Designing a nanobody against a Bauldia Tat pathway signal protein

Our target was a Tat pathway signal protein from Bauldia, possibly a single domain of it. The site combined a helix rich in charged residues with a neighbouring strand.

Target sequence: MPQSDRRHWLRATPALFAAGLFATAAPASAQPSDAVYALATRLGNIMERCWFAGSDPTFGPYVYSPEPNATGGPRILVVPRATPDGRPVLVIEILEGNGKPRVNVYGPLASGPAADRIGRDLRRWLDGRDACA

Starting nanobody: QVQLVESGGGLVQAGGSLRLSCAASRSILSLPLMGWYRQAPGKQRELVADITSSGSTYYADSVKGRFTIARDNAKNTAYLQMNSLKPEDTAVYYCNALSNKNFLETLWGQGTQVTVSS

Predicted starting complex, target first:
């Protein structure tokens, strides 16, 4: 009975098992560039020093909360001190765009009483000047 | 693409006045911060004045009391009134704005020459 040879032939199709070795997990998302992480690190350090290291009443109700490994790239959160796991009041995202790092800024703190301070500070820091004023 | 269009520079005698204008081109609805920098020959660029969308102003010490910045939010235009001009005010004046339309970015005009003769 040549049936065992057909079963043996089917079991001996090692190309099907070798094709299984080419199954790869799709890469997640592309890693942000070094320039994106460098800008996120620089802005985060300046913000911590300028807004949170002293007793500035503008930022006293809030805490600095960096997320260097957030989905979609690094970001910096400003959150209420009383509810640090709650809704952020300011989000700074550092993104890849147009061949260079780009910054996206939003949240209610950006349009409230601190808006003028935040705008002037961010302009200065994006212009490469790290001073707090 | 948002661009800044400057006007109003020129030659003026010491003690005279000039008014600079800076308008954002195209569909800008709001800019949080507009102002001027200046750069004299051989010197670093310096912030002269700025104004926020809420009307908060800043002036460099060298121009306080002589220069006035104003903003027309409906037109996205800032004005710099420069009075009691001195030869030391001679520079290229650059309009600057902070935009947050798609991404946070600083915008620069191409500059306008102000020359104050003694």

Residues were numbered sequentially along each chain, without an antibody scheme. The nanobody's CDR1 and CDR2 loops faced target Asp116, Arg120 and Arg123, while CDR3 reached from that helix to the strand around target Val103. All structures and binding effects here were computed, and experiments would be needed to confirm them. Each mutant was built on the best design so far, the template, and compared with it; mutations always refer to the nanobody.

1. We began with L98M in CDR3, where Leu98 rested against target Gly119 and Arg123. The result was a large predicted loss, and the complex could not be modelled reliably. Perhaps branched leucine fitted against the helix better than the longer, more flexible methionine.

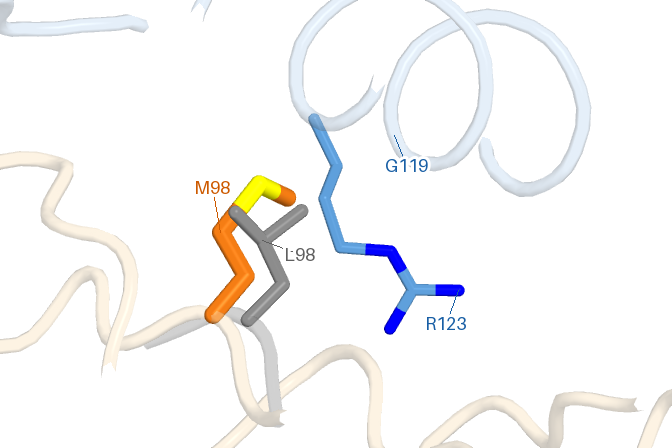
L98M beside target Gly119 and Arg123, with the old side chain gray, the new one orange and target residues blue. Each close-up shows one of several predicted models, with close polar atoms joined by dashes; only those that persist from model to model count as bonds in the text.

2. In F103Y+L104Y, two neighbours became tyrosine. Phe103 had contacted target Leu95, Arg102 and Val103; Leu104 had shared a backbone hydrogen bond with target Val103 and nestled among Val103, Val105, Leu122 and Leu126. The mutant ranked far lower, with no dependable binding position. Tyrosine may have been too bulky and polar for this hydrophobic patch, although either mutation could have been responsible.

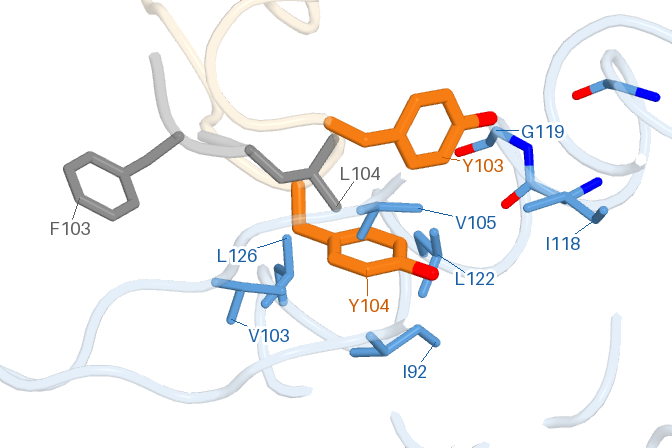
F103Y+L104Y laid onto the template's pose, with target residues including Val103, Val105, Leu122 and Leu126.

3. N102R replaced an asparagine that only grazed target Asn104. It was predicted to improve binding and became the template. Arginine likewise just brushed Asn104, so its own contacts did not explain the gain. Elsewhere, nanobody Thr106 came to lie against target Asp127.

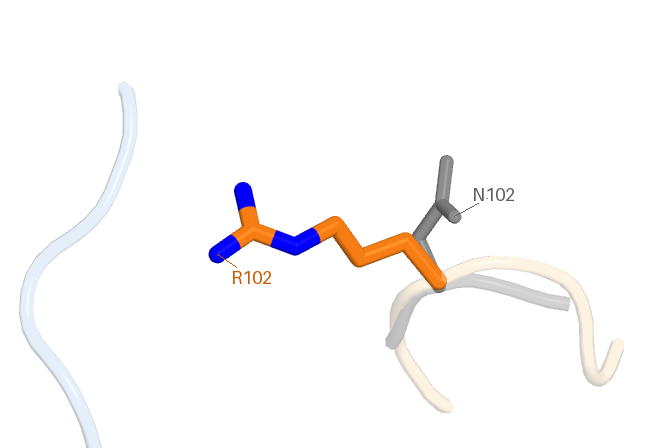
N102R, with no target residue close enough to be drawn.

4. F103L removed the ring that lay against target Leu95, Arg102 and Val103. This was predicted to be strongly deleterious, and no reliable complex emerged. Since leucine is also hydrophobic, the ring's size or flat shape probably mattered.

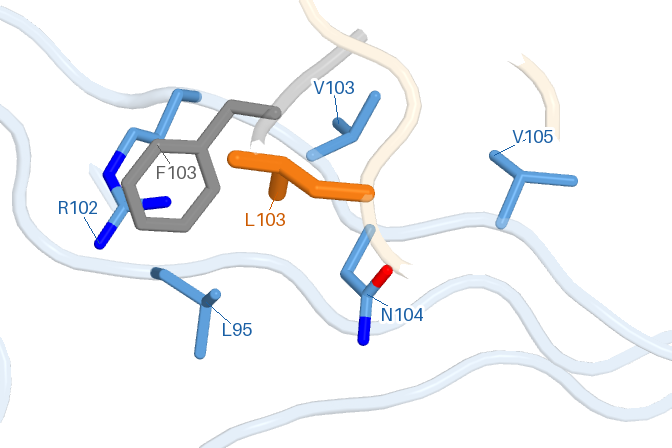
F103L with target Leu95, Arg102, Val103, Asn104 and Val105.

5. Next came L33I+K101R. Leu33 in CDR1 had touched target Arg120 and Arg123, while Lys101 had no lasting target contact. The pair was expected to enhance affinity, and both mutations were carried forward. Ile33 also reached target Gly119, although nanobody Tyr37 lost a hydrogen bond to target Arg123 and Phe103 left target Leu95. A snugger fit on the helix was plausible, but neither mutation was tested alone.

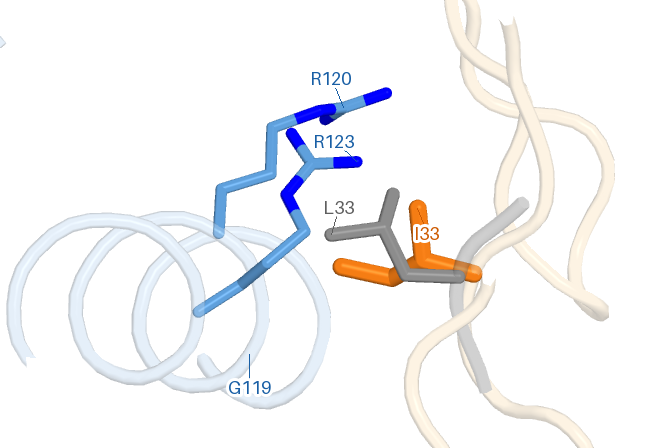
L33I with target Gly119, Arg120 and Arg123.

6. D50N+F103T altered Asp50, which formed salt bridges with target Arg120 and Arg123, and Phe103, which lay against target Arg102 and Val103. A large predicted loss followed, and the nanobody could not be placed with confidence. Removing both charge and ring may have weakened its hold on helix and strand together.

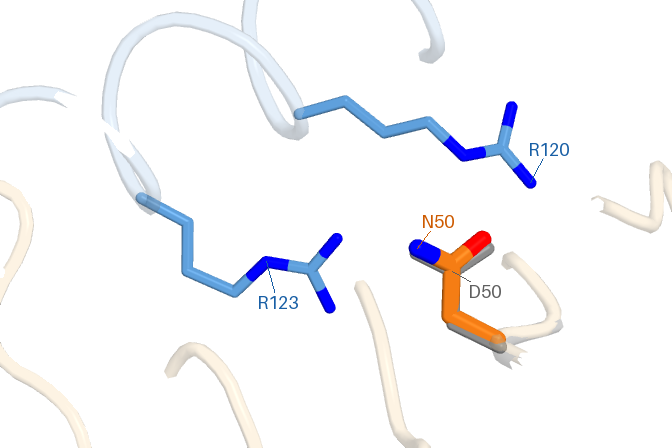
D50N laid onto the template's pose, with target Arg120 and Arg123.

7. T106L replaced a threonine that touched target Arg123 and Asp127 and hydrogen-bonded to the latter. The mutant ranked higher and became the template. Leu106 gave up that bond, kept both neighbours and added target Leu126, while framework Leu47 met target Arg123. A better fit along this end of the helix may have helped, without necessarily requiring a hydrophobic side chain.

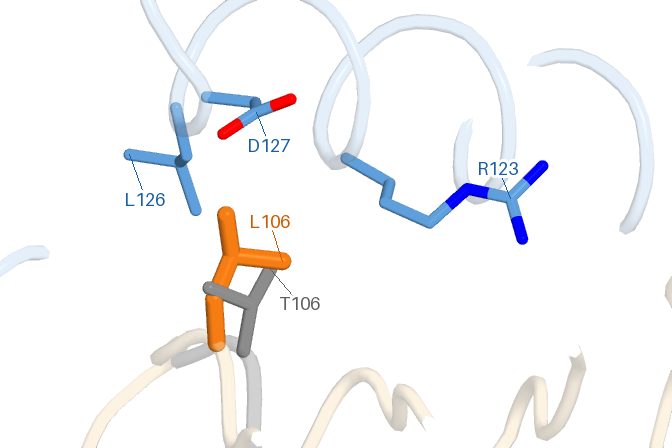
T106L with target Arg123, Leu126 and Asp127.

8. S56Y took us to CDR2, where Ser56 hydrogen-bonded to target Arg120 through both backbone and side chain. It was predicted to impair binding severely. Tyrosine kept only the backbone bond and leaned on target Asp116; nanobody Leu47 left target Arg123, while Phe103 regained target Leu95. The new packing apparently could not replace serine's well-placed hydroxyl.

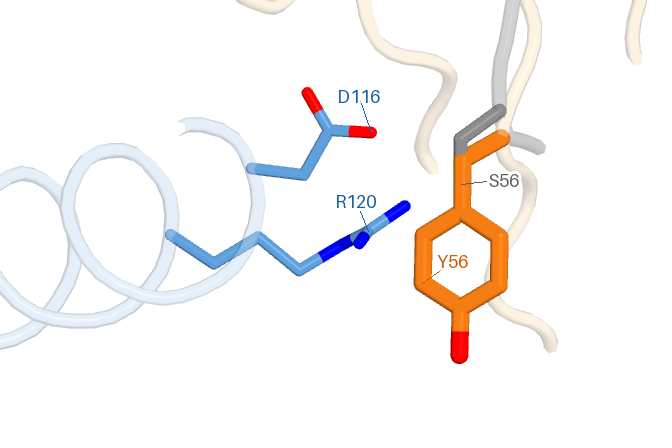
S56Y with target Asp116 and Arg120.

9. T52E changed a threonine that touched and hydrogen-bonded to target Asp116. Affinity was expected to be greatly reduced. Glu52 made a salt bridge with target Arg120 but brought its negative charge close to Asp116, and nanobody Ser56 lost its bonds to Arg120. Repulsion and a disturbed network probably outweighed the new bridge.

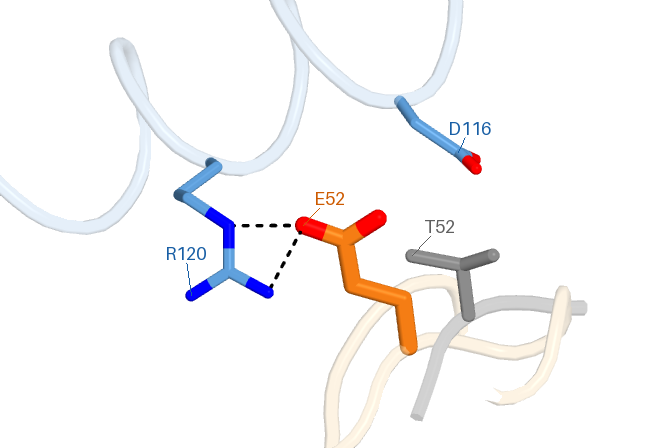
T52E with target Asp116 and Arg120.

10. S54R+S56I replaced serines that hydrogen-bonded to target Asp116 and Arg120, respectively. This mutant ranked far lower. Arg54 merely skimmed target Gly112, Pro113 and Asp116, while Ile56 lay against Asp116 and kept the backbone bond to Arg120. Losing the hydroxyl bonds was a likely cause, and placing a positive charge near an aspartate had not produced a salt bridge.

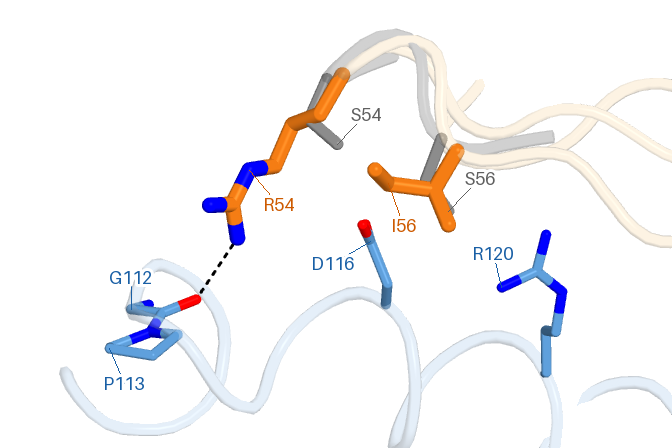
S54R+S56I with target Gly112, Pro113, Asp116 and Arg120.

11. D50N+Y58D moved a negative charge from Asp50, the partner of target Arg120 and Arg123, to a position where tyrosine had only brushed Arg120. The pair was predicted to be strongly deleterious and gave no trustworthy complex. The charge may have been needed at position 50 specifically, though the loss of tyrosine could also have contributed.

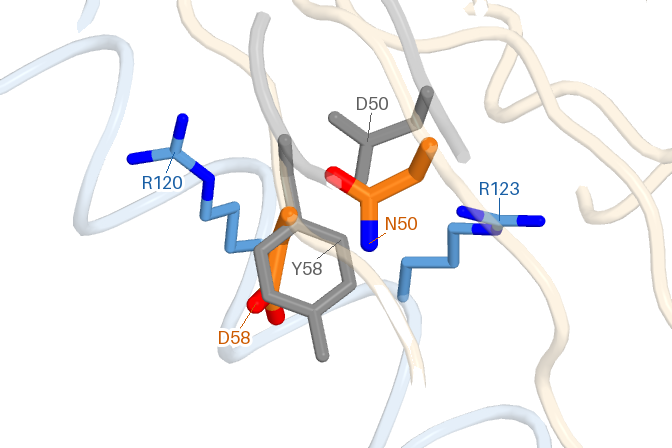
D50N+Y58D with target Arg120 and Arg123.

12. In S56K+L106F, the outgoing serine had bonded to target Arg120, and the leucine had contacted target Arg123, Leu126 and Asp127. The predicted loss was large, leaving the binding position uncertain. Lysine might have repelled Arg120, or phenylalanine might have crowded the helix.

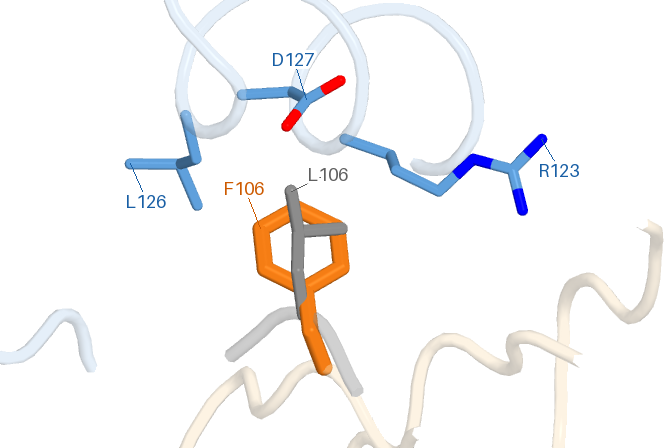
L106F with target Arg123, Leu126 and Asp127.

13. N96L+L104V changed Asn96, at the fringe of target Arg123, and Leu104, seated among target Val103, Val105, Leu122 and Leu126. It ranked lower. Leu96 settled against Arg123, while Val104 kept the backbone bond to Val103 but packed only against Val105 and Leu126. The shorter valine may have underfilled the patch, although its effect was not isolated.

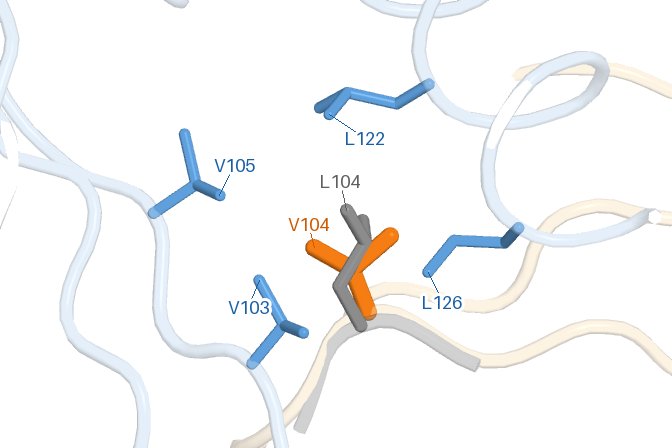
L104V with target Val103, Val105, Leu122 and Leu126.

14. F103D put an acid where the ring had met target Arg102 and Val103. It was expected to reduce affinity sharply. Asp103 formed a salt bridge with Arg102 but lost Val103, and nanobody Glu105 lost its own bridge to Arg102. The mutant seemed to have surrendered aromatic packing merely to exchange one bridge for another.

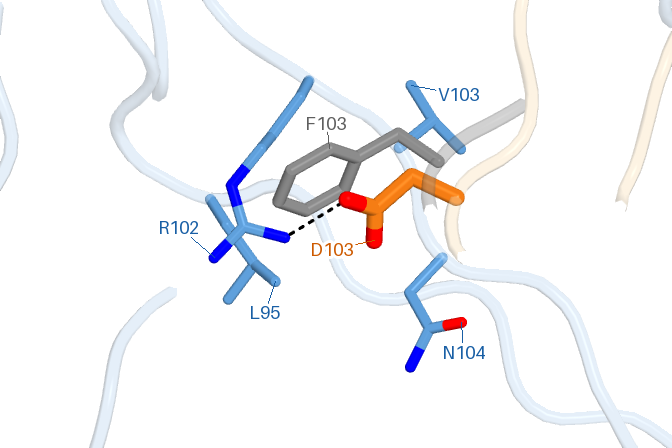
F103D with target Leu95, Arg102, Val103 and Asn104.

15. L106N replaced the leucine lying against target Arg123, Leu126 and Asp127. It was predicted to be roughly neutral, and the template kept leucine. Asparagine traded that packing for a hydrogen bond to the backbone of target Arg123, suggesting that this position could engage the helix in either way.

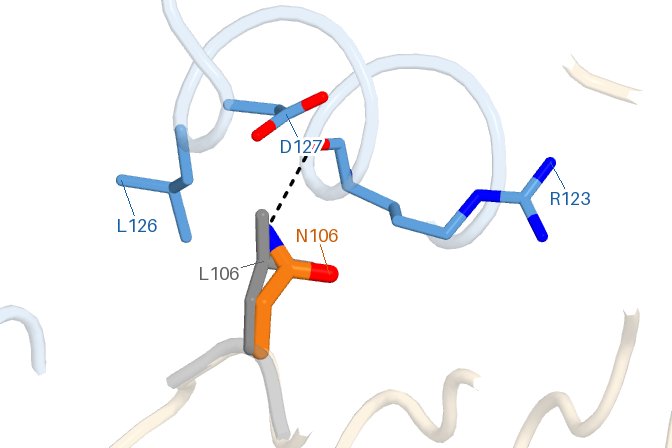
L106N with target Arg123, Leu126 and Asp127.

16. T52Y returned us to the threonine bonded to target Asp116. This mutation was predicted to impair binding. Tyrosine lay against Asp116 and Arg120 without that hydrogen bond, and nanobody Asp50 lost its bridge to target Arg120. The large ring probably disturbed the polar network, despite a new bond from nanobody Asn96 to target Arg123.

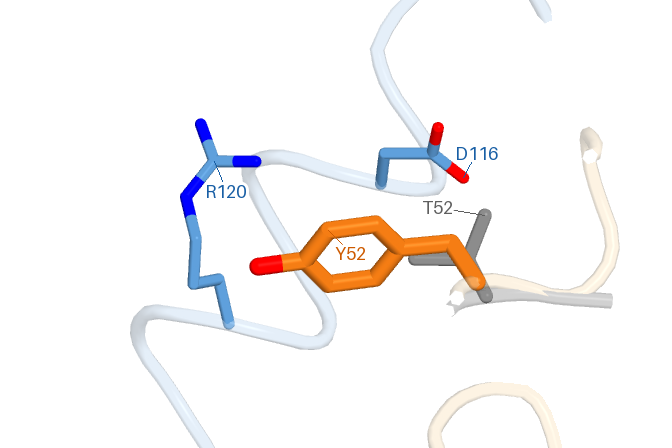
T52Y with target Asp116 and Arg120.

17. L104G removed the side chain seated among target Val103, Val105, Leu122 and Leu126. The mutant ranked far lower, and no convincing complex was modelled. Glycine presumably left the patch unfilled and may have loosened the backbone pairing with Val103.

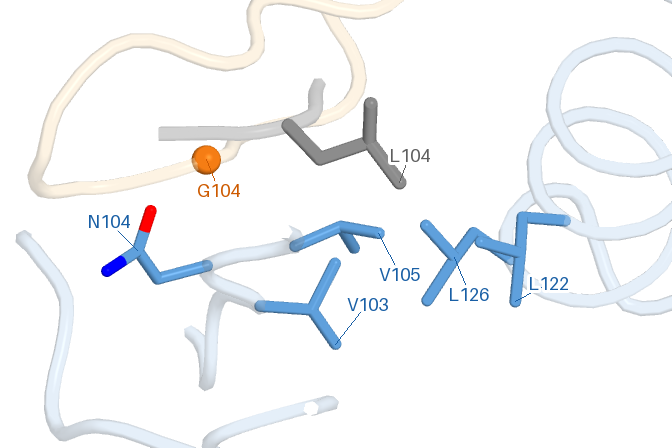
L104G with target Val103, Asn104, Val105, Leu122 and Leu126.

The best design therefore carried L33I+K101R+N102R+T106L. It ranked far higher than the starting nanobody, and its interface was predicted with confidence.

Final nanobody: QVQLVESGGGLVQAGGSLRLSCAASRSILSLPIMGWYRQAPGKQRELVADITSSGSTYYADSVKGRFTIARDNAKNTAYLQMNSLKPEDTAVYYCNALSNRRFLELLWGQGTQVTVSS

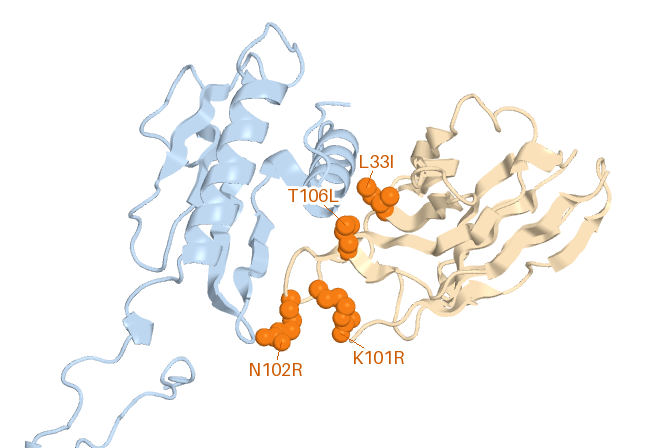
The final complex, with the target pale blue, the nanobody pale orange and side chains differing from the start as orange spheres.

So what did this target want from a binder? Along its strand and the adjoining hydrophobic patch, the predictions favored the nanobody's aromatic Phe103 and a leucine at 104, with Glu105 bridging to target Arg102. Against the charged helix, they favored an acid at nanobody position 50, facing target Arg120 and Arg123, and small hydroxyl side chains at 52, 54 and 56, bonding to target Asp116 and Arg120. The evidence for positions 50 and 54 came only from paired mutations.

Nanobody Ile33, Leu47, Leu98 and Leu106 surrounded target Arg123, with asparagine serving about equally well at 106, and framework Arg45 bridged to target Asp127. Arginine was favored at nanobody position 102 for no evident structural reason. The predictions argued against methionine at 98, smaller side chains at 103 or 104, bulky ones at 52 or 56, and a negative charge beside target Asp116.